# Reading a Helical Binder Against a Streptomyces Regulator, Side Chain by Side Chain

## The covered surface

The binder covers a mixed patch of its target, a transcriptional regulator from Streptomyces. One part is a helical face rich in charge, another is a short greasy loop, and the edge of a strand lies alongside. The binder is a minibinder of three helices, and its third helix does much of the touching.

Target sequence: MAQRRHDPNVCGVTAAIAVIEGKWKTTLLWQLESGPHRPAELRRRVPGLTEKVLTQALREMEADGLVDRRVYDVLPLKTEYSLTPFGRDLAEALSPLSDWGHRRLDRLAHDAADTREATAS

Starting binder sequence: SDELLAKAKAKFDELAKNAKTVEELGKDLLTEYKKVVEENGLEGTVPGDILLDYAYDVYEAYKKANQ

Modelled complex:
Amino acid sequence: MAQRRHDPNVCGVTAAIAVIEGKWKTTLLWQLESGPHRPAELRRRVPGLTEKVLTQALREMEADGLVDRRVYDVLPLKTEYSLTPFGRDLAEALSPLSDWGHRRLDRLAHDAADTREATAS
Amino acid sequence: SDELLAKAKAKFDELAKNAKTVEELGKDLLTEYKKVVEENGLEGTVPGDILLDYAYDVYEAYKKANQ
Repeated sequence: MAQRRHDPNVCGVTAAIAVIEGKWKTTLLWQLESGPHRPAELRRRVPGLTEKVLTQALREMEADGLVDRRVYDVLPLKTEYSLTPFGRDLAEALSPLSDWGHRRLDRLAHDAADTREATAS
Repeated sequence: SDELLAKAKAKFDELAKNAKTVEELGKDLLTEYKKVVEENGLEGTVPGDILLDYAYDVYEAYKKANQ
């Protein structure tokens, strides 16, 4: 059975979430938005990101067309990952959602502070 | 495999311990990297890139220590 370009029962938001699912891919998108980075640099920038998890995330992001590899002709060779135009488009599309998420975190912090204040005499 | 990468990384560390010049180390790391990826089908793969990235860290650390 031939696959349609767009399944009419698939929400665009659901399709986008499937691409960024997992703990680390949105964080990696944001880190790569600043420019190309070596794998070791990404690990240093993202506390708790193990080599095994980074390797798998990069494989999946490359397969989804979000990142490119670049190899520089210097000794012994340098490899960096960067966003493709498609990956950058996704990162930009996520910006309003990130803003919403930060506002929610602010509300939770205020609610916690208000609870502490209300219980203090 | 994790064992393959660990063995290759140990070889890179050994090359840095025995190297006499930054240039020698760079060439030896590249040679060893190419050998490992060609023998194991890792050329152009993310695991191969991770291995190369480790070799680059070894190189840069040696270069910094020998400035």

On the target, Pro39, Glu51, Lys52, Thr55 and Arg59 lie in helices, Arg38 and Leu75 to Leu77 in loops, and Arg69, Lys78 and Thr79 in strands. Nothing here was tested at the bench: structures and binding effects alike are a model's predictions. Each mutant is built on the incumbent, the best design so far, and replaces it only if predicted to bind better.

## Helix 3 over Arg38, Leu77 and Thr55

The first mutant pairs p.Gly44Pro with p.Tyr56Ala. Binder Gly44, in the loop before helix 3, only grazes target Arg69, while Tyr56, on helix 3, lies against target Arg38, Pro76 and Lys78. The two mutations and predicted binding to the target: steeply downward. The starting design remains the incumbent. The model settles on no reliable placement, so there are no new contacts to read. Alanine does give up the whole aromatic ring, a plausible cost, but proline's share cannot be separated.

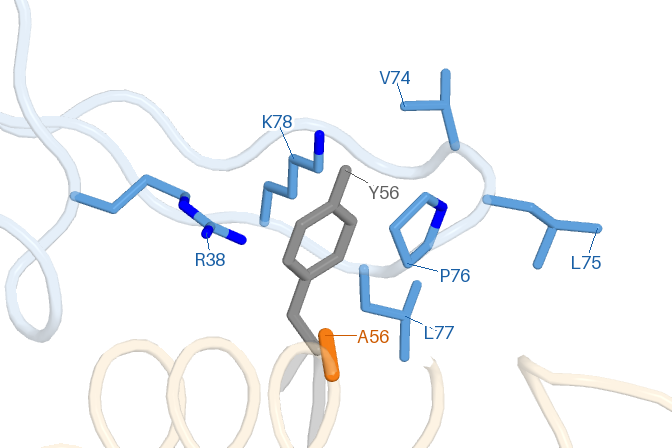
Close-up of p.Tyr56Ala, with the old side chain gray, the new one orange and target residues including Arg38, Pro76 and Lys78 blue. The close-ups each come from a single predicted structure, whose polar contacts are dashed; only those that persist from model to model count as bonds in the text.

The next mutation is p.Leu52Tyr, also on helix 3, where the leucine packs against target Leu77. Predicted binding after p.Leu52Tyr is far weaker, and the incumbent stays. Again the pose is too uncertain to interpret. Tyrosine is larger and carries a hydroxyl, so it may suit a leucine-sized greasy contact poorly.

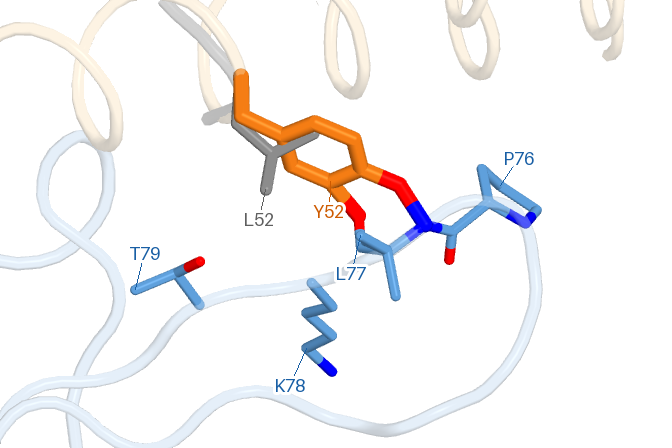
Close-up of p.Leu52Tyr beside target Pro76, Leu77, Lys78 and Thr79.

Two helix 3 mutations then come together, p.Val46Asp and p.Tyr56His. Val46 rests on target Thr55, Leu58 and Arg59; Tyr56 has the contacts already described. The thing to know about the pair is that it is predicted to weaken the interaction with the target severely, leaving the incumbent in place. No trustworthy arrangement emerges. Aspartate swaps a greasy side chain for a charged one, and histidine is a smaller, more polar ring; either could contribute.

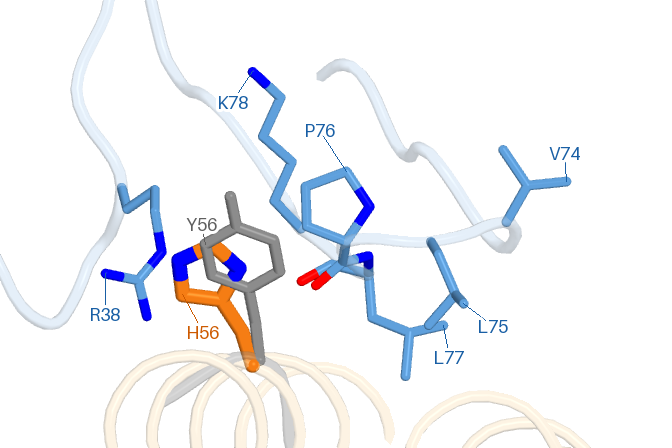
Close-up of p.Tyr56His, with target Arg38, Pro76, Leu77 and Lys78 among the residues drawn.

## Around the Leu75 to Leu77 loop

On helix 2, p.Gly26Val alters a residue that makes only slight contact with target Leu75. Carrying p.Gly26Val, the binder is, in relation to the incumbent, badly impaired in predicted binding, and it is set aside. The modelled complex is not dependable enough to show why. Valine's added bulk may be unwelcome here, though the contacts cannot confirm it.

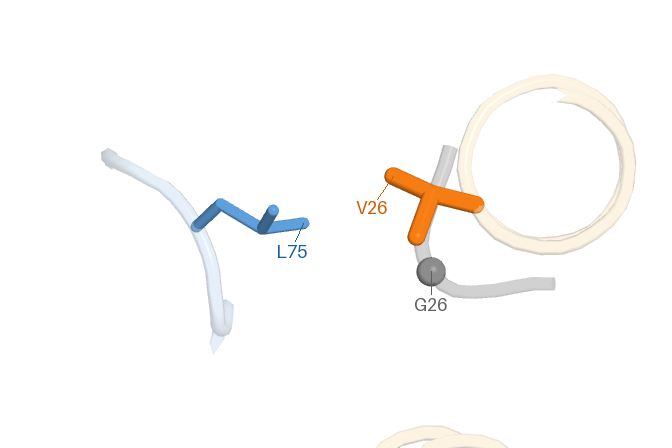
Close-up of p.Gly26Val beside target Leu75.

Attention returns to helix 3 with p.Tyr56Glu, which removes the aromatic contact with target Arg38, Pro76 and Lys78. In the p.Tyr56Glu mutant, recognition of the target is much poorer by prediction, so the incumbent holds. Glutamate's placement is unresolved. It could in principle attract the basic neighbors, but it has no ring to set against Pro76.

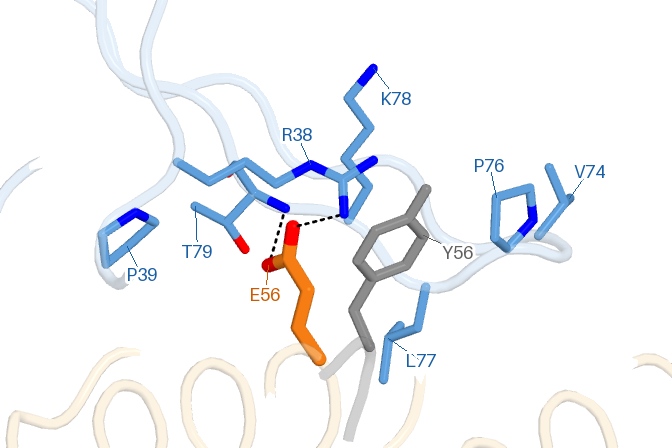
Close-up of p.Tyr56Glu, with target Arg38, Pro76, Lys78 and Thr79 among the residues drawn.

The mutation p.Leu30Gln changes a helix 2 leucine that packs on target Leu77. Mutant p.Leu30Gln; predicted target binding enhanced. It becomes the new incumbent. The glutamine still packs on Leu77, and its side chain now also hydrogen-bonds to the backbone of target Asp73. A likely reason is that the amide adds a polar partner without abandoning the greasy contact.

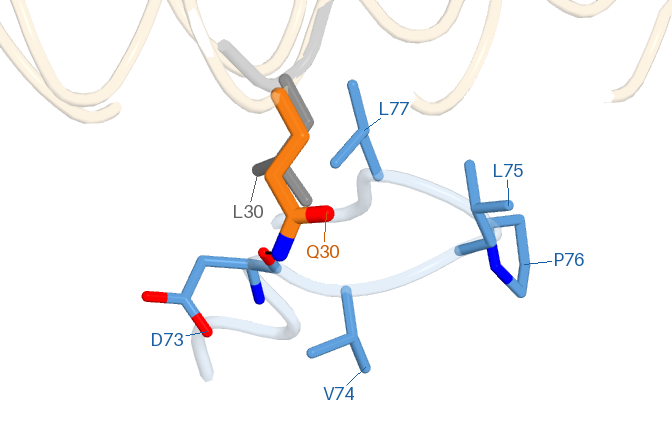
Close-up of p.Leu30Gln beside target Asp73, Leu75, Pro76 and Leu77.

## Helix 3 between Arg38 and Thr55

Next come p.Thr45Ser and p.Asp53Asn together. Thr45, in the loop, skims target Arg69. Asp53, on helix 3, is busier: its backbone hydrogen-bonds to target Arg38, and its side chain forms a salt bridge with Arg38, hydrogen-bonds to the backbone of Ala40, and packs on Arg38, Pro39 and Thr79. The double mutation and predicted binding to the target: upward. The pair is carried forward.

Asn53 keeps the backbone bond and the Pro39 contact, and hydrogen-bonds to Thr79, but gives up the salt bridge. The whole pose shifts as well: binder Leu29 and Gln30 gain packing on the Leu75–Pro76 stretch, while Val46 and Pro47 lose some of theirs. The improvement may owe more to this resettling than to either side chain, and the two mutations cannot be told apart.

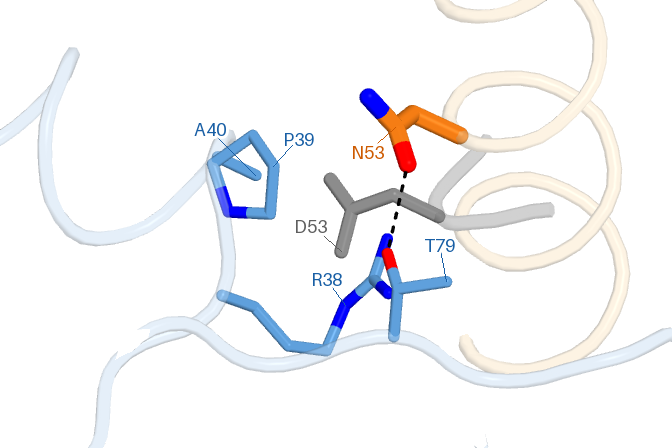
Close-up of p.Asp53Asn beside target Arg38, Pro39, Ala40 and Thr79.

Against this new background p.Tyr56Glu is tried again, with Tyr56 still packed on target Arg38, Pro76 and Lys78. Predicted binding after p.Tyr56Glu is again far weaker, and the incumbent stays. This time the glutamate is placed: it packs on Leu77, Lys78 and Thr79 and hydrogen-bonds to Thr79's side chain and backbone. Yet Gln30 loses its bond to the backbone of Leu77, and Asn53 its backbone bond to Arg38. The new polar contacts apparently do not repay the lost ring and its neighbors' bonds.

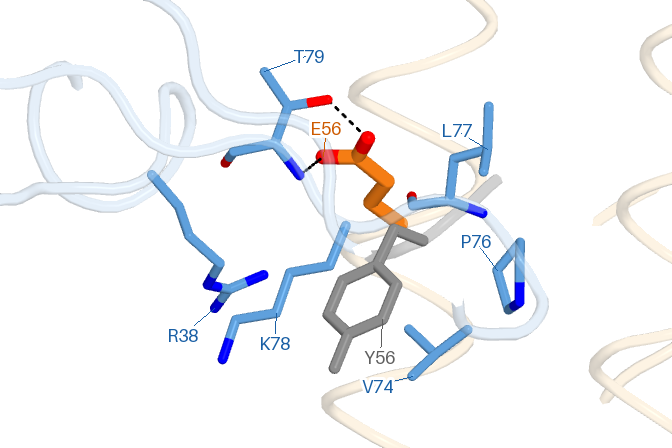
Close-up of p.Tyr56Glu in the shifted pose, with target Arg38, Pro76, Lys78 and Thr79 among the residues drawn.

One turn earlier in helix 3, p.Ile50Gln replaces an isoleucine packed on target Glu51, Lys52 and Thr55. The thing to know about p.Ile50Gln is that it is predicted to weaken the interaction with the target, so it is not kept. Glutamine touches the same three residues, so the contacts alone do not explain the loss. A polar amide may simply pay more than isoleucine to be buried there.

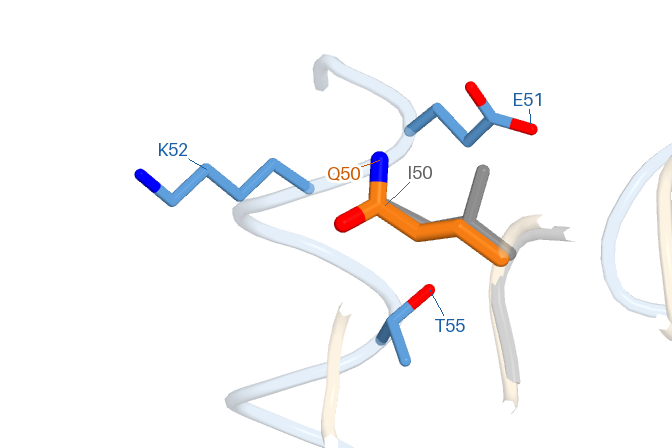
Close-up of p.Ile50Gln beside target Glu51, Lys52 and Thr55.

## The edges of the interface

At the margin of helix 2, p.Lys27Asp reverses the charge of a residue that just reaches target Leu75. Carrying p.Lys27Asp, the binder is, in relation to the incumbent, essentially unchanged in predicted binding, and the incumbent is retained. The aspartate's own contact is equally slight, though binder Leu52 picks up packing on Thr79. With so little contact at position 27, its charge seems to matter little.

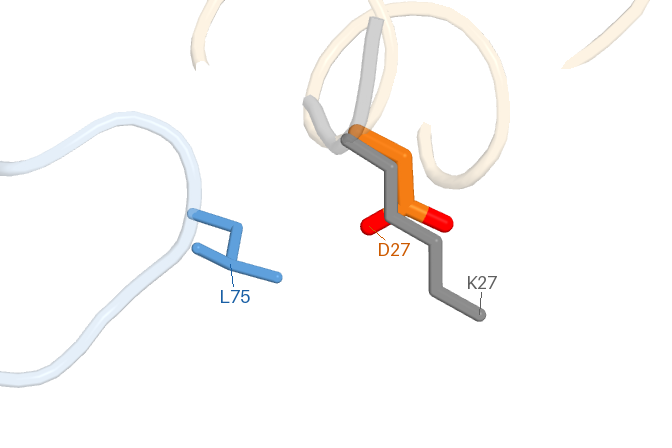
Close-up of p.Lys27Asp beside target Leu75.

In the loop, p.Ser45Glu lengthens a side chain that lightly meets target Arg59. In the p.Ser45Glu mutant, recognition of the target is predicted to be intact, about level with the incumbent, which stays. Glutamate could be expected to pair with arginine, but no salt bridge appears in the model, which fits the lack of benefit.

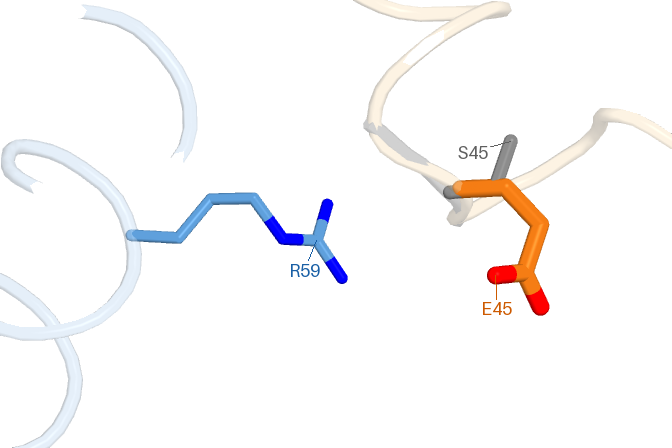
Close-up of p.Ser45Glu beside target Arg59.

On helix 3, p.Ala55Arg enlarges a small residue that lies close to target Pro76 with little real contact. Mutant p.Ala55Arg; predicted target binding greatly diminished. The incumbent stands. Arginine does pack on Pro76, but Leu29 and Gln30 lose their own packing there, and Gln30 also loses its bond to the backbone of Leu77. The long side chain probably displaces helix 2 from this spot.

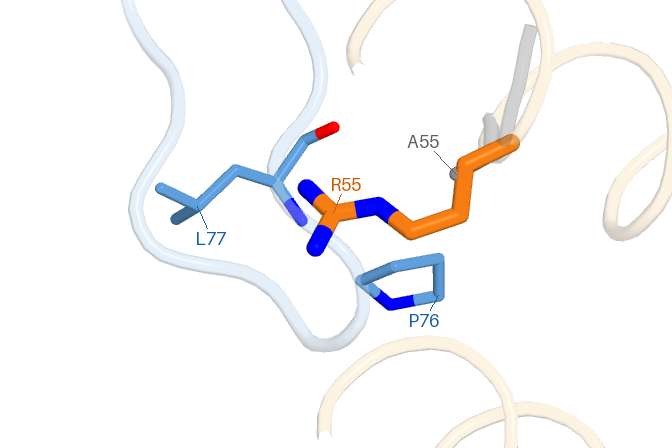
Close-up of p.Ala55Arg beside target Pro76 and Leu77.

## From Glu51 to Arg59

The mutations p.Gly44Gln and p.Ile50Tyr arrive together. In the incumbent, Gly44's backbone hydrogen-bonds to target Arg59, and Ile50 packs on Glu51, Lys52 and Thr55. This pair and predicted binding to the target: sharply downward, with no change of incumbent. Gln44 preserves the backbone bond, but Tyr50 loses Thr55. Elsewhere, binder Lys9 loses its salt bridge with Glu51, and binder Asp57 now sits near that same acidic residue. Tyrosine's bulk may disturb the fit, though glutamine's part remains unknown.

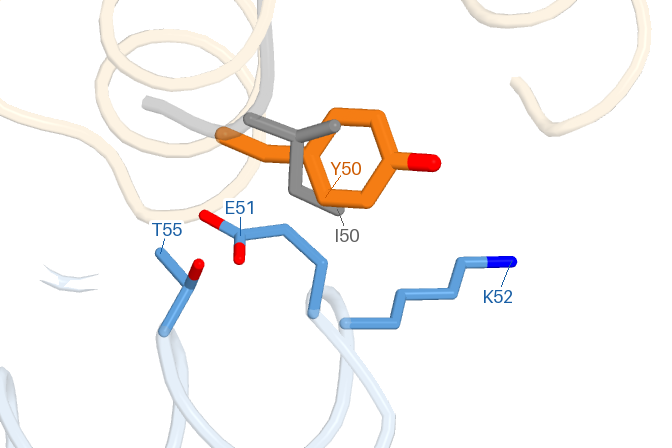
Close-up of p.Ile50Tyr beside target Glu51, Lys52 and Thr55.

Then p.Tyr56Ala is tried alone, removing the ring from target Arg38, Pro76 and Lys78. Predicted binding after p.Tyr56Ala is far weaker, and the incumbent survives. Ala56 packs on Leu77 and Lys78 and gains a backbone hydrogen bond to Arg38, while helix 2 loses contacts along Leu75 to Leu77. The small methyl group probably cannot fill the ring's place.

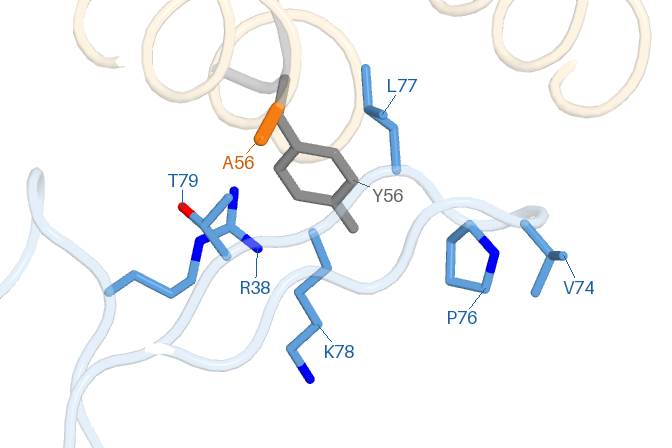
Close-up of p.Tyr56Ala made alone, with target Arg38, Pro76, Leu77 and Lys78 among the residues drawn.

Back in the loop, p.Gly44Asp gives a side chain to the glycine whose backbone bonds to target Arg59. The thing to know about p.Gly44Asp is that it is predicted to strengthen the interaction with the target, and it becomes the incumbent. The backbone bond survives, and the aspartate adds a salt bridge to Arg59. Opposite charges meeting is the natural explanation.

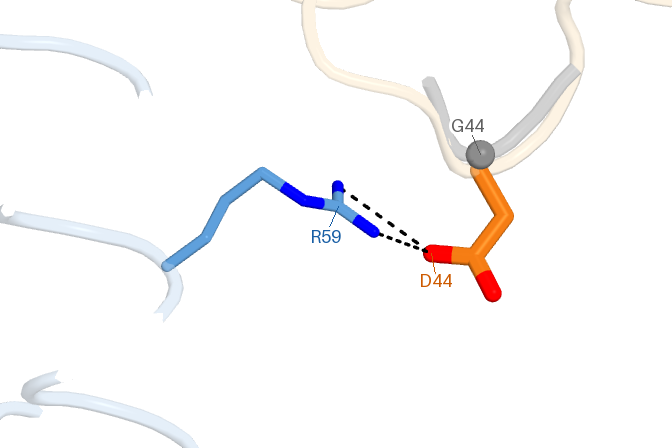
Close-up of p.Gly44Asp beside target Arg59.

Helix 1 is changed twice at once, by p.Asp2Glu and p.Lys9His. Asp2 forms a salt bridge with target Lys52, and Lys9 one with target Glu51. Carrying both mutations, the binder is, in relation to the incumbent, impaired in predicted binding, and it is dropped. Glu2 finds no lasting partner, and His9 only brushes Glu51. Losing both charge pairs is a reasonable cause, but their shares cannot be divided.

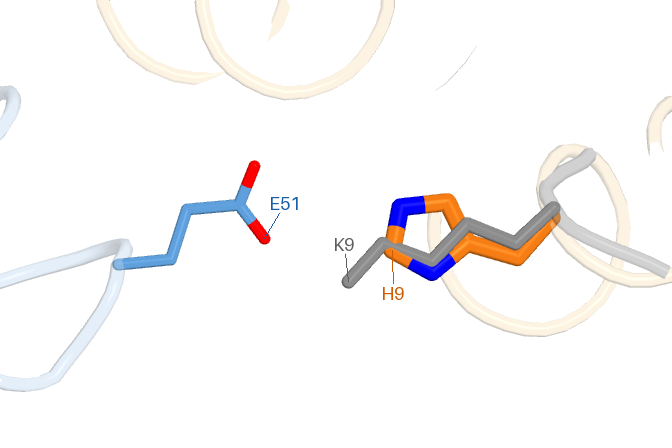
Close-up of p.Lys9His beside target Glu51.

## Position 56 beside Arg38 and Lys78

With Asp44 in place, p.Tyr56Glu once more replaces the ring over target Arg38, Pro76 and Lys78. In the p.Tyr56Glu mutant, recognition of the target is predicted to be far poorer, and the incumbent remains. Glu56 now forms a salt bridge with Arg38, packs on Lys78 and hydrogen-bonds to the backbone of Thr79. But Asp57 loses its own salt bridge with Arg38, and Asn53 its bond to Thr79. The new charge pair seems largely to replace an old one.

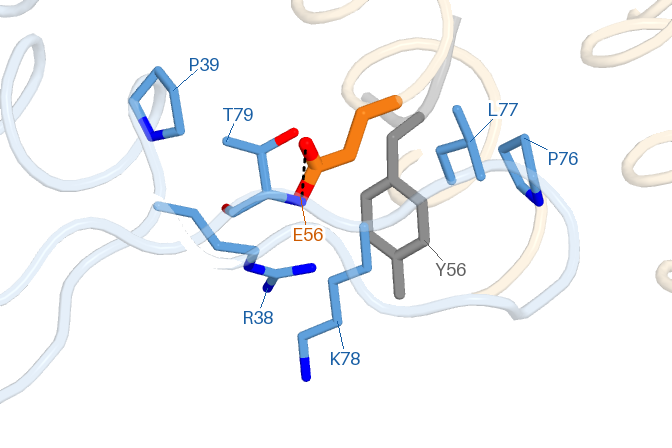
Close-up of p.Tyr56Glu beside Asp44's background, with target Arg38, Pro76, Lys78 and Thr79 among the residues drawn.

The mutation p.Tyr56Leu keeps a greasy side chain at the same site but removes the ring and hydroxyl. Mutant p.Tyr56Leu; predicted target binding heavily diminished. The incumbent is untouched. No dependable pose accompanies the result, but it suggests that greasiness alone cannot stand in for tyrosine.

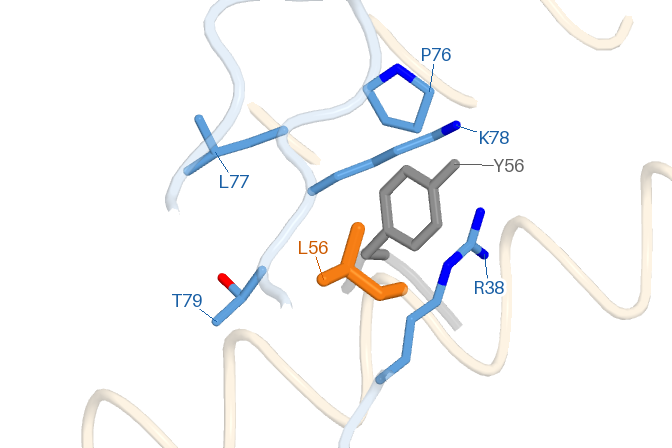
Close-up of p.Tyr56Leu beside target Arg38, Pro76, Leu77, Lys78 and Thr79.

The best design overall is therefore the incumbent carrying p.Leu30Gln, p.Thr45Ser, p.Asp53Asn and p.Gly44Asp, predicted to bind far better than the start.

Best binder sequence: SDELLAKAKAKFDELAKNAKTVEELGKDLQTEYKKVVEENGLEDSVPGDILLNYAYDVYEAYKKANQ

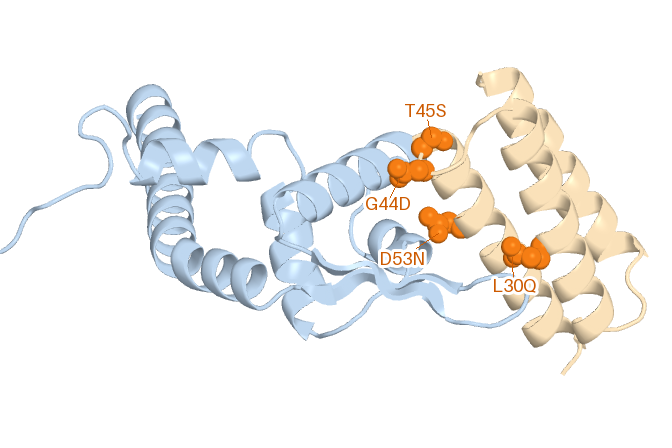
The whole final complex, with the target pale blue, the binder pale orange and the side chains that differ from the start shown as orange spheres.

## What this target wants from a binder

The predictions favor, above all, a tyrosine at binder position 56, against target Arg38, Pro76 and Lys78. Alanine, glutamate and leucine each fare far worse there alone, and histidine does so alongside p.Val46Asp. Even a well-placed glutamate with polar contacts is no substitute.

Near Leu77, they favor leucine at position 52 and glutamine at position 30, which can pack and hydrogen-bond at once. Ile50 suits the Glu51 to Thr55 face better than glutamine; tyrosine also looks poor there, though it was tested only with another mutation. Asn53 belongs to a favorable pair, so its own value is unproven.

Charge helps where it finds an opposite partner: Asp44 with Arg59 is the clearest case, and Asp2 with Lys52 and Lys9 with Glu51 look worth keeping. Charge added at the edges, at positions 27 and 45, brings no predicted gain. Finally, the predictions favor keeping Gly26 and Ala55 small, and avoiding any new contact that costs helix 2 its hold on the Leu75 to Leu77 loop.